# A nanobody against a DUF4283 domain-containing protein

The target was a DUF4283 domain-containing protein from the Pentapetalae, possibly just one domain of it.

Target sequence: MEELITRGLGKTKIGMVNMEESDLTQWKRYGEIIHIHFERVSKFFSWHDLFPEWIDEEEDTEVPACPEIPMPDFESLEKLDLVIVKLPCKYPEEGWRREVLRLQVNLVAANLVVKKVKTDWTWKSKVLFWSKCQPMIEIFRCDDMEKREGDWWLYRPEVVRLQQKLNLPIGSCNLALPLWAPQGETYKRKALSLA

Starting nanobody (VHH): QVQLQESGGGLVQPGGSLRLSCAASGLTFSRYNMGWFRQAPGKEREFVAMIGGRVPSTDYADSVKGRFTISRDNGKNTVYLQMDSLKPEDTAVYYCAAIRPTLYDTVTVDTVKSWGQGTQVTVSS

Co-folded model of the target and the binder:
Amino acid sequence: MEELITRGLGKTKIGMVNMEESDLTQWKRYGEIIHIHFERVSKFFSWHDLFPEWIDEEEDTEVPACPEIPMPDFESLEKLDLVIVKLPCKYPEEGWRREVLRLQVNLVAANLVVKKVKTDWTWKSKVLFWSKCQPMIEIFRCDDMEKREGDWWLYRPEVVRLQQKLNLPIGSCNLALPLWAPQGETYKRKALSLA
Amino acid sequence: QVQLQESGGGLVQPGGSLRLSCAASGLTFSRYNMGWFRQAPGKEREFVAMIGGRVPSTDYADSVKGRFTISRDNGKNTVYLQMDSLKPEDTAVYYCAAIRPTLYDTVTVDTVKSWGQGTQVTVSS
């Protein structure tokens, strides 16, 4: 864990996502902690509310159209050297992969990486996840993982590719993510079969 | 034409119990969060409790936590509010509400799709 971060010179700006004050104590010696604040999605809001399997226009006229998942105010944030993210993880509860809060935290992390985390000269940025659960593969590709130590996952995503994934127009409304696609192979197969 | 019909209100002594029921029709009951609000004379309608439709979660106003229990029976399209250890300040008209799912935890009168007509609960010696 410390080896993943310790190359900073104490001037490092570290964004912290979904972490409690008690979680932050060990990190303060590595740099300046920037708390990433956002309004959490309601615990009453389900995956099906966001991605209905069937749209019944006669019964769904009262459902809110185009819900926007709350995000931080990115414009007010300074540039970051690294982001550390505590991922929600209800594994092994049934349906743990399809929790809207899990989606929200993964999206906050992805948007920070694209918008606020400093890239290296290879156009990659560092994000460190803390969880028993892997980051959502629909957002963070498995080949972006550089290292895993226990519950710590170091990713170095290529920012342009991640931005492109965040911009895909998939979902019930203005969500630009392929969140309904079964694993990436099915999504890629549909794209190749278009003539 | 959603219809919500409350029952079970009445007069009870402090420390007593009541069970409110709300029968719903004209909606797909299992898809809605169901809740209870109350309104005392001269006050605004306030949130009491909510139970999730698709998500098995509950939430309570601080003033009723530990004393009130919300439950639902999707087979009967009915939501219940068990009220124990009643206090005079619980005196109000209690309204059943069908609440559409929202991205935010804050439940206000604006998030309510449909209201019942209310049932009076009076806690008095």

The site centred on a target loop running from Glu39 to Ser46, followed by His48 and Asp49 in a helix. The binder's CDR2 lay against Lys43, Phe44, Ser46 and the helix, while CDR3 covered Ser42, Phe45 and the stretch around Pro70. Target Glu59 and Glu62 offered additional salt bridges.

All structures and outcomes here were computed rather than measured, with each substitution's effect inferred from the predicted interface. Each round was compared with the parent, the best design up to that point. Numbering is sequential along each chain and follows no antibody scheme.

## Round 1: Val55Leu

Binder Val55, in CDR2, rested against target Phe44 and Ser46. With Val55Leu, the binder was expected to bind more tightly, and this variant became the parent.

Leucine kept both partners, and its longer reach may have fitted the surface better. Elsewhere, binder Ser57 gained a hydrogen bond to the target's Lys43 backbone, while binder Lys113 lost its salt bridge with Glu62.

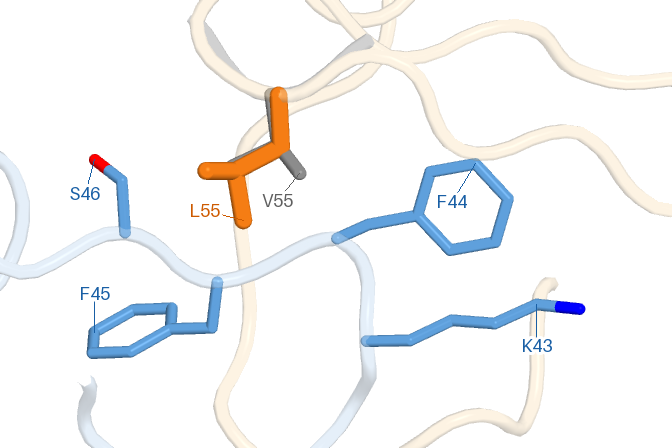
Val55Leu beside target Lys43, Phe44, Phe45 and Ser46, with the old side chain in gray, the new one in orange and target residues in blue. Only one of the repeated predictions is pictured each time, with dashes for its possible hydrogen bonds; the text goes by what most predictions agree on, which may be fewer bonds.

## Round 2: Ser57Val

Besides that hydrogen bond, Ser57 in CDR2 had side contacts with target Lys43 and Phe44. Ser57Val left the predicted grip about as it was, and the parent stayed.

Valine preserved the packing but had no hydroxyl to offer, so the hydrogen bond appeared dispensable.

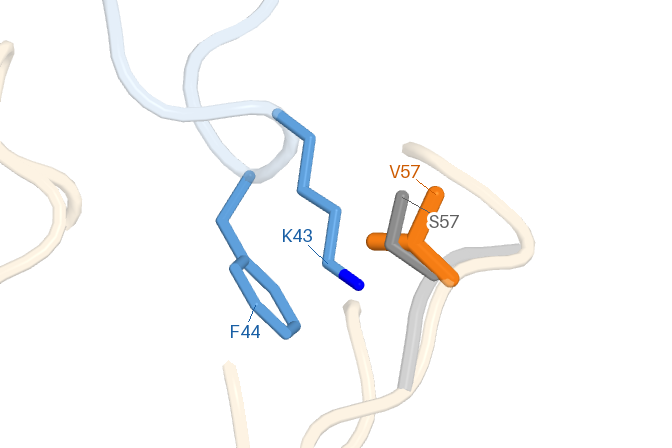
Ser57Val near target Lys43 and Phe44, with the old binder laid onto the new pose.

## Round 3: Thr58Val

Binder Thr58, also in CDR2, hydrogen-bonded to target Lys43 through its backbone. For the Thr58Val variant, the modelled interface bound no differently, so the parent was kept.

The bond survived, as one would expect when a similarly shaped side chain is placed on the same main chain.

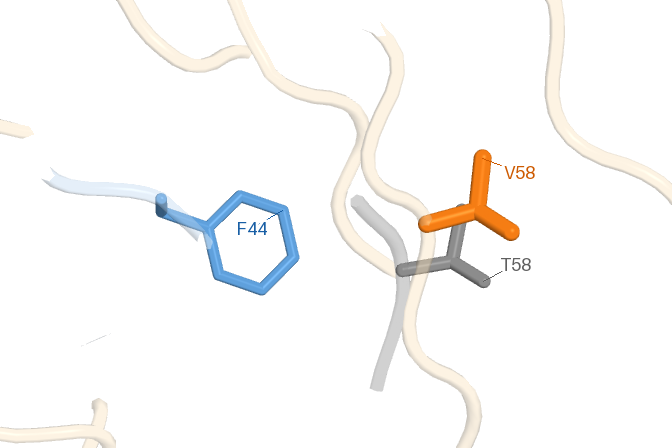
Thr58Val near target Phe44.

## Round 4: Asp105Val

In CDR3, Asp105 sat against target Ser42 and hydrogen-bonded both to it and to the Lys43 backbone. Asp105Val was predicted to leave binding essentially untouched and was not adopted.

Valine only grazed Arg40, Val41 and Ser42. Perhaps the lost bonds had done little more than repay the cost of stripping water from a carboxylate.

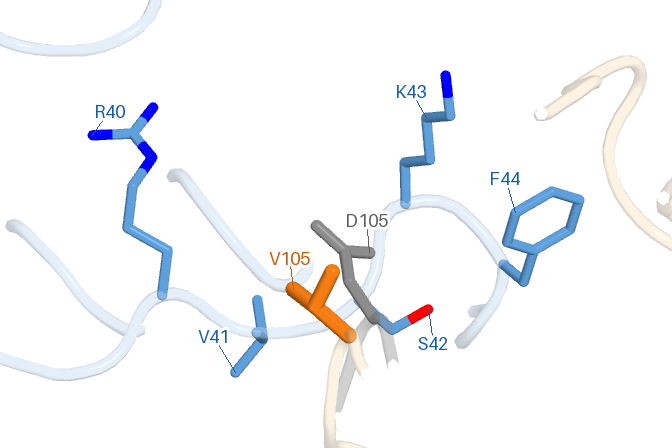
Asp105Val with target Arg40, Val41, Ser42, Lys43 and Phe44.

## Round 5: Arg54Tyr/Leu55Lys/Pro101Leu

Binder Arg54, in CDR2, touched target Ser46 and His48 and formed a salt bridge with Asp49. Leu55 met Phe44 and Ser46, and Pro101 in CDR3 met Phe45 and Asp49. With all three substitutions in place, predicted binding was far worse, and the variant was dropped.

No reliable pose emerged. A charge beside Phe44 or a loosened CDR3 could have been responsible, but no single substitution could be blamed.

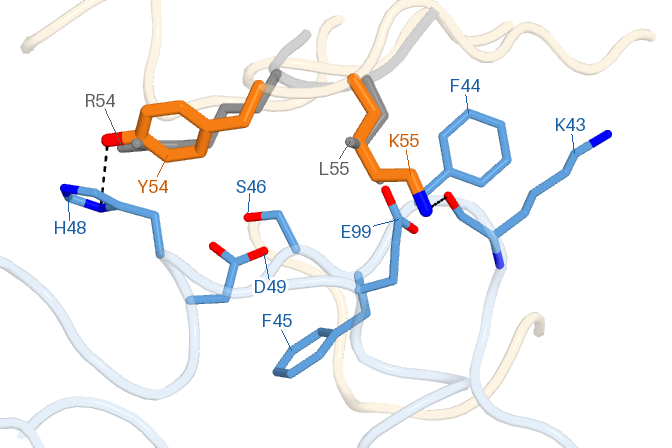
Leu55Lys and Arg54Tyr with target Lys43 to Ser46, His48, Asp49 and Glu99.

## Round 6: Asn33Tyr/Arg54Tyr/Thr102Ser

Binder Asn33, in CDR1, lay against target Phe44. Arg54 still paired with Asp49, and Thr102 in CDR3 brushed Ser42 and Phe45. With Asn33Tyr/Arg54Tyr/Thr102Ser, the binder was expected to bind more tightly, and all three were carried forward.

Tyr33 kept the Phe44 contact and added hydrogen bonds to the backbone of Phe44 and Phe45. Tyr54 leaned on His48 without the salt bridge, and Ser102 remained marginal. Binder Leu55 lost Phe44, and Asp105 lost its bond to Lys43. The new backbone bonds were a plausible source of the gain, though this round could not apportion credit. It did show that Arg54Tyr was tolerable in a different combination.

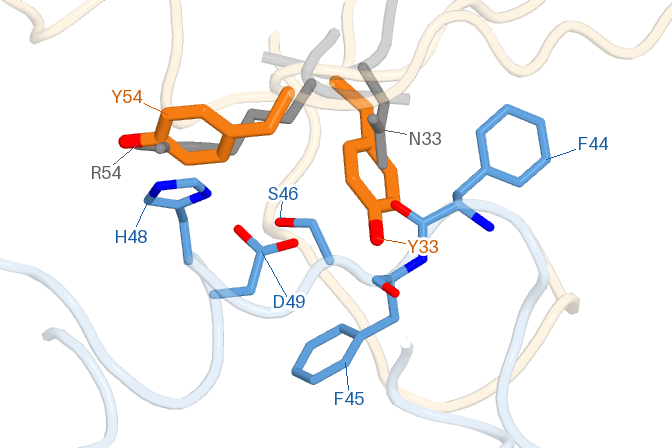
Arg54Tyr and Asn33Tyr with target Phe44, Phe45, Ser46, His48 and Asp49.

## Round 7: Tyr54Leu/Ser102Phe/Leu103His

Binder Tyr54 touched target His48, while Ser102 made little contact. Leu103, in CDR3, nestled among Val41, Phe45, Pro67 and Glu68 and shared a main-chain hydrogen bond with Ser42. These substitutions greatly loosened the predicted grip, and the parent stood.

The binder could not be placed with confidence. Crowding at position 102, a polar ring in a largely hydrophobic patch at 103, or loss of the ring at 54 might each have contributed.

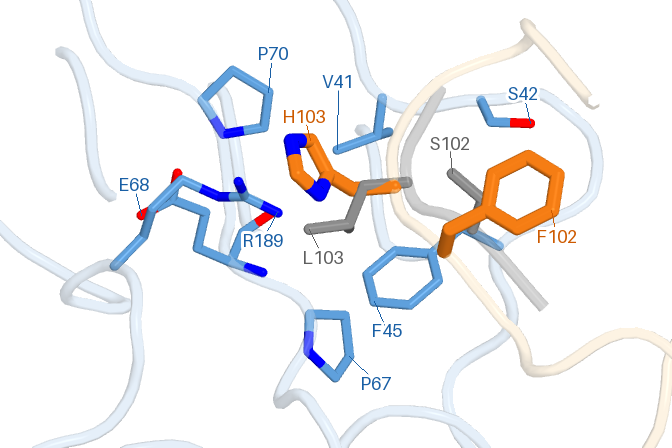
Leu103His and Ser102Phe with target Val41, Ser42, Phe45, Pro67, Glu68, Pro70 and Arg189.

## Round 8: Tyr33Phe

Binder Tyr33 combined packing against target Phe44 with hydrogen bonds to the Phe44 and Phe45 backbone. For the Tyr33Phe variant, the modelled interface bound worse, so tyrosine was retained.

Phenylalanine contacted both target rings but made neither hydrogen bond. Binder Tyr54 picked up Asp49 and Lys113 regained Glu62, without making up the difference. Since only a hydroxyl had been removed, that group probably helped anchor the target loop.

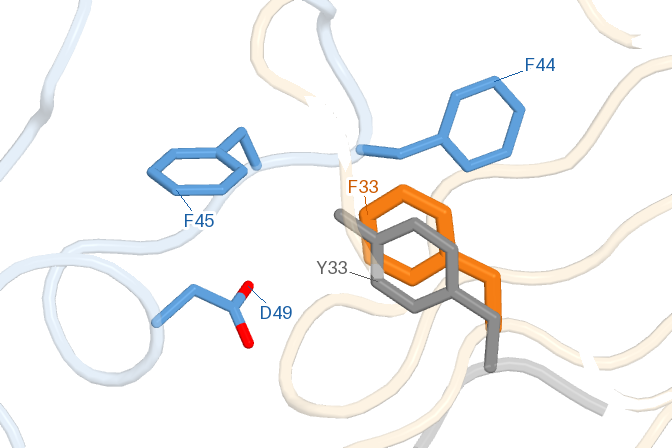
Tyr33Phe with target Phe44, Phe45 and Asp49.

## Round 9: Tyr32Thr/Leu55Pro/Pro101Leu

Binder Tyr32, in CDR1, grazed target Glu59, Leu55 rested on Ser46, and Pro101 met Phe45 and Asp49. Binding was predicted to be severely compromised by this combination, which was discarded.

There was no dependable pose to inspect. Adding one proline and removing another may have reshaped two loops. Pro101Leu had also featured in round 5, which made it suspect, but it was never tested alone.

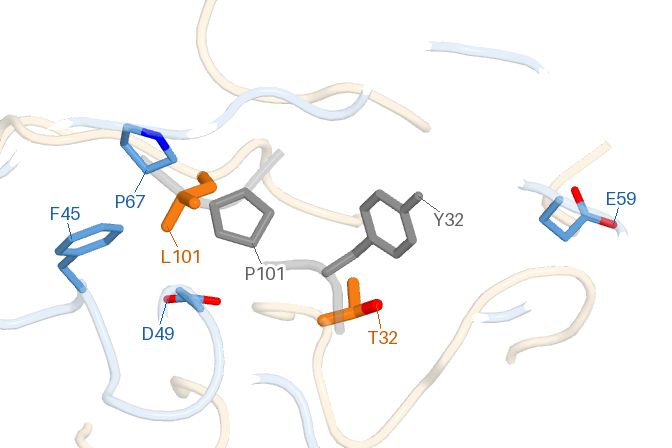
Pro101Leu and Tyr32Thr with target Phe45, Asp49, Glu59 and Pro67.

## Round 10: Tyr54Ser

The binder's Tyr54 lay against His48 in the target helix. With serine in its place, the binder plausibly bound worse in the model, and the parent was kept.

Ser54 hydrogen-bonded to Ser46 but no longer reached His48. Covering the histidine with a large side chain seemed worth more than this small polar contact.

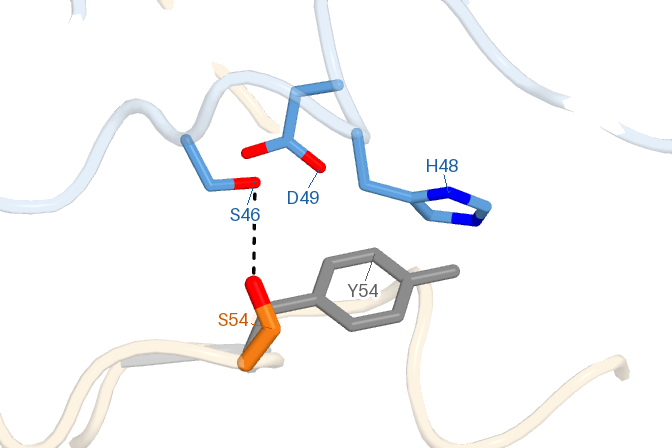
Tyr54Ser with target Ser46, His48 and Asp49.

## Round 11: Leu55Met

Binder Leu55 was in contact with target Ser46. With Leu55Met, the binder was expected to bind less tightly, so leucine stayed.

Methionine touched the same residue, and the contacts did not explain the loss. Since valine had also fared worse than leucine, shape may have mattered beyond hydrophobicity.

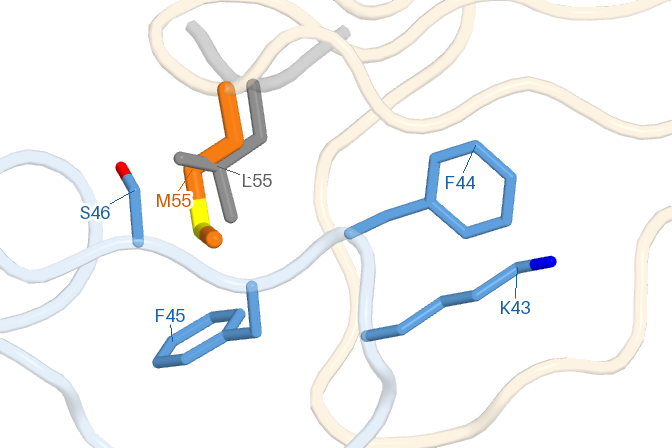
Leu55Met with target Lys43, Phe44, Phe45 and Ser46.

## Round 12: Gly52Glu

Binder Gly52, in CDR2, lay just within reach of target Phe44. Gly52Glu sharply loosened the computed grip and was rejected.

No convincing pose remained. There may have been no room for a charged side chain beside Phe44, or the loop may have needed glycine's backbone freedom. A residue with almost no contact could still matter.

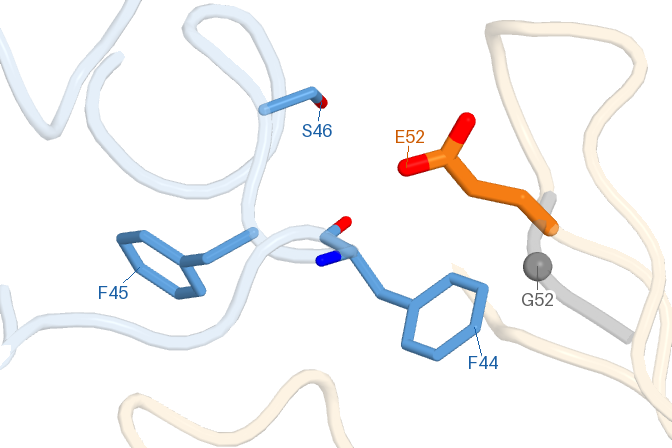
Gly52Glu with target Phe44, Phe45 and Ser46.

## Round 13: Thr28Phe

Binder Thr28, in CDR1, hydrogen-bonded to target Glu59 through both side chain and backbone. For the Thr28Phe variant, the modelled interface bound about the same, and the parent remained.

Only the backbone bond persisted, suggesting that the side chain contributed little here.

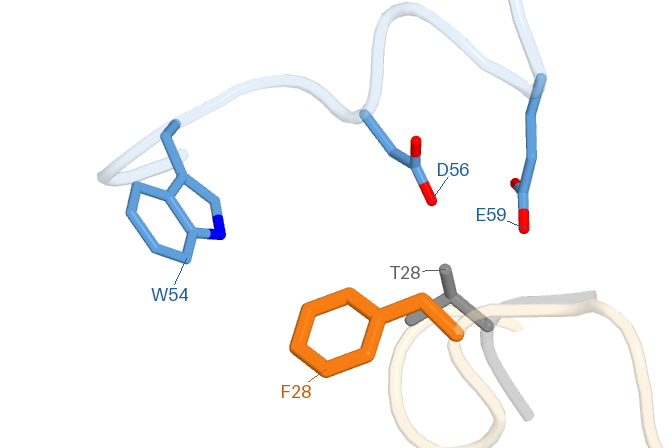
Thr28Phe with target Trp54, Asp56 and Glu59.

## Round 14: Leu103Pro

Binder Leu103 contacted target Val41, Phe45, Pro67 and Glu68, and its main chain bonded to that of Ser42. Leu103Pro was predicted to improve binding, and the variant became the parent.

Proline kept the Ser42 bond, presumably through its carbonyl, since it has no amide hydrogen. It now packed against Phe45 and Pro70. Its ring may have held CDR3 in a suitable conformation, outweighing the contacts given up.

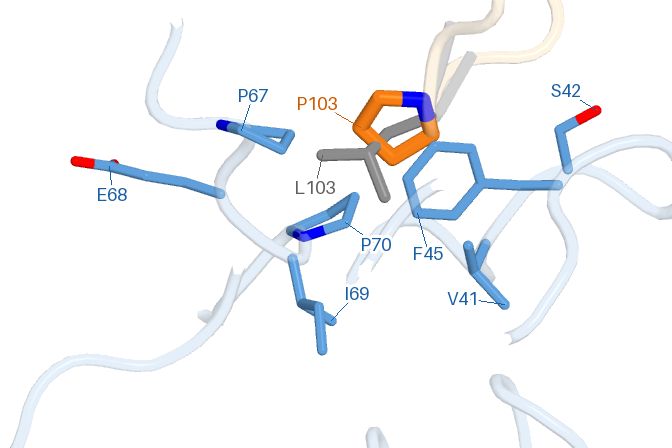
Leu103Pro with target Val41, Ser42, Phe45 and Pro67 to Pro70.

## Round 15: Arg31Asn/Tyr33Pro/Leu55Arg

Binder Arg31, in CDR1, skimmed target Asp49 and Trp54. Tyr33 bonded to the Phe44 and Phe45 backbone, and Leu55 touched Ser46. With these substitutions, the binder plausibly bound worse in the model, and none was kept.

Asn31 only brushed His48, and Pro33 made no lasting contact. Arg55 formed a salt bridge with target Glu99 but came close to the like charge of Lys90. Losing Tyr33 fitted the lesson of round 8, although the three effects could not be separated.

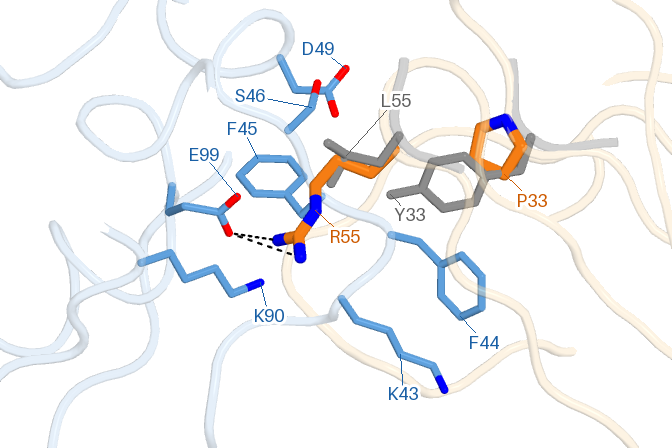
Leu55Arg and Tyr33Pro with target Lys43 to Ser46, Asp49, Lys90 and Glu99.

## The final design

The best design came from round 14 and carried Asn33Tyr/Arg54Tyr/Val55Leu/Thr102Ser/Leu103Pro. It was predicted to bind far better than the starting nanobody, with moderate confidence in the modelled interface.

Final sequence: QVQLQESGGGLVQPGGSLRLSCAASGLTFSRYYMGWFRQAPGKEREFVAMIGGYLPSTDYADSVKGRFTISRDNGKNTVYLQMDSLKPEDTAVYYCAAIRPSPYDTVTVDTVKSWGQGTQVTVSS

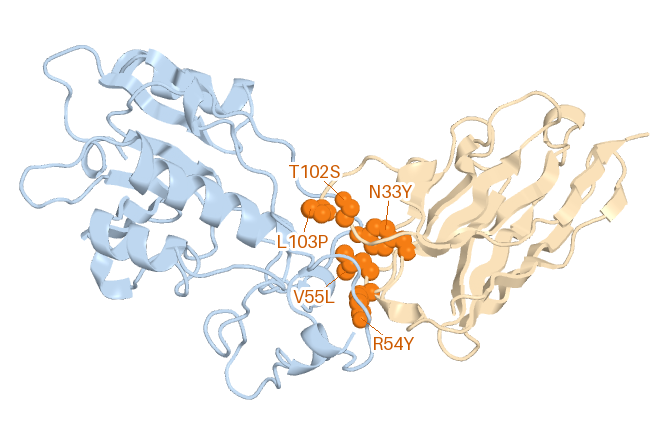
The final complex, with the target in pale blue, the binder in pale orange and side chains that differ from the start as orange spheres.

## What this target wants from a binder

The predictions favored a binder that packed around the target's Ser42 to Phe45 segment and hydrogen-bonded to its backbone. The preferred binder residues were tyrosine at 33, supplying both ring and hydroxyl; a large side chain such as tyrosine at 54, against His48; leucine at 55, by Ser46; and proline at 103, against Phe45 and Pro70. Binder Met50 and Asp59 also covered Phe44, and Tyr104 met Glu39 and Pro70, but these were never varied.

Positions 28, 57, 58 and 105 each accepted a nonpolar replacement without predicted gain, and salt bridges to target Asp49 and Glu62 appeared expendable. The predictions argued against glutamate at 52, phenylalanine at 33, serine at 54 and methionine at 55. More tentatively, because the evidence came only from combinations, they discouraged a positive charge or proline at 55, phenylalanine at 102, histidine at 103 and replacing Pro101 with leucine.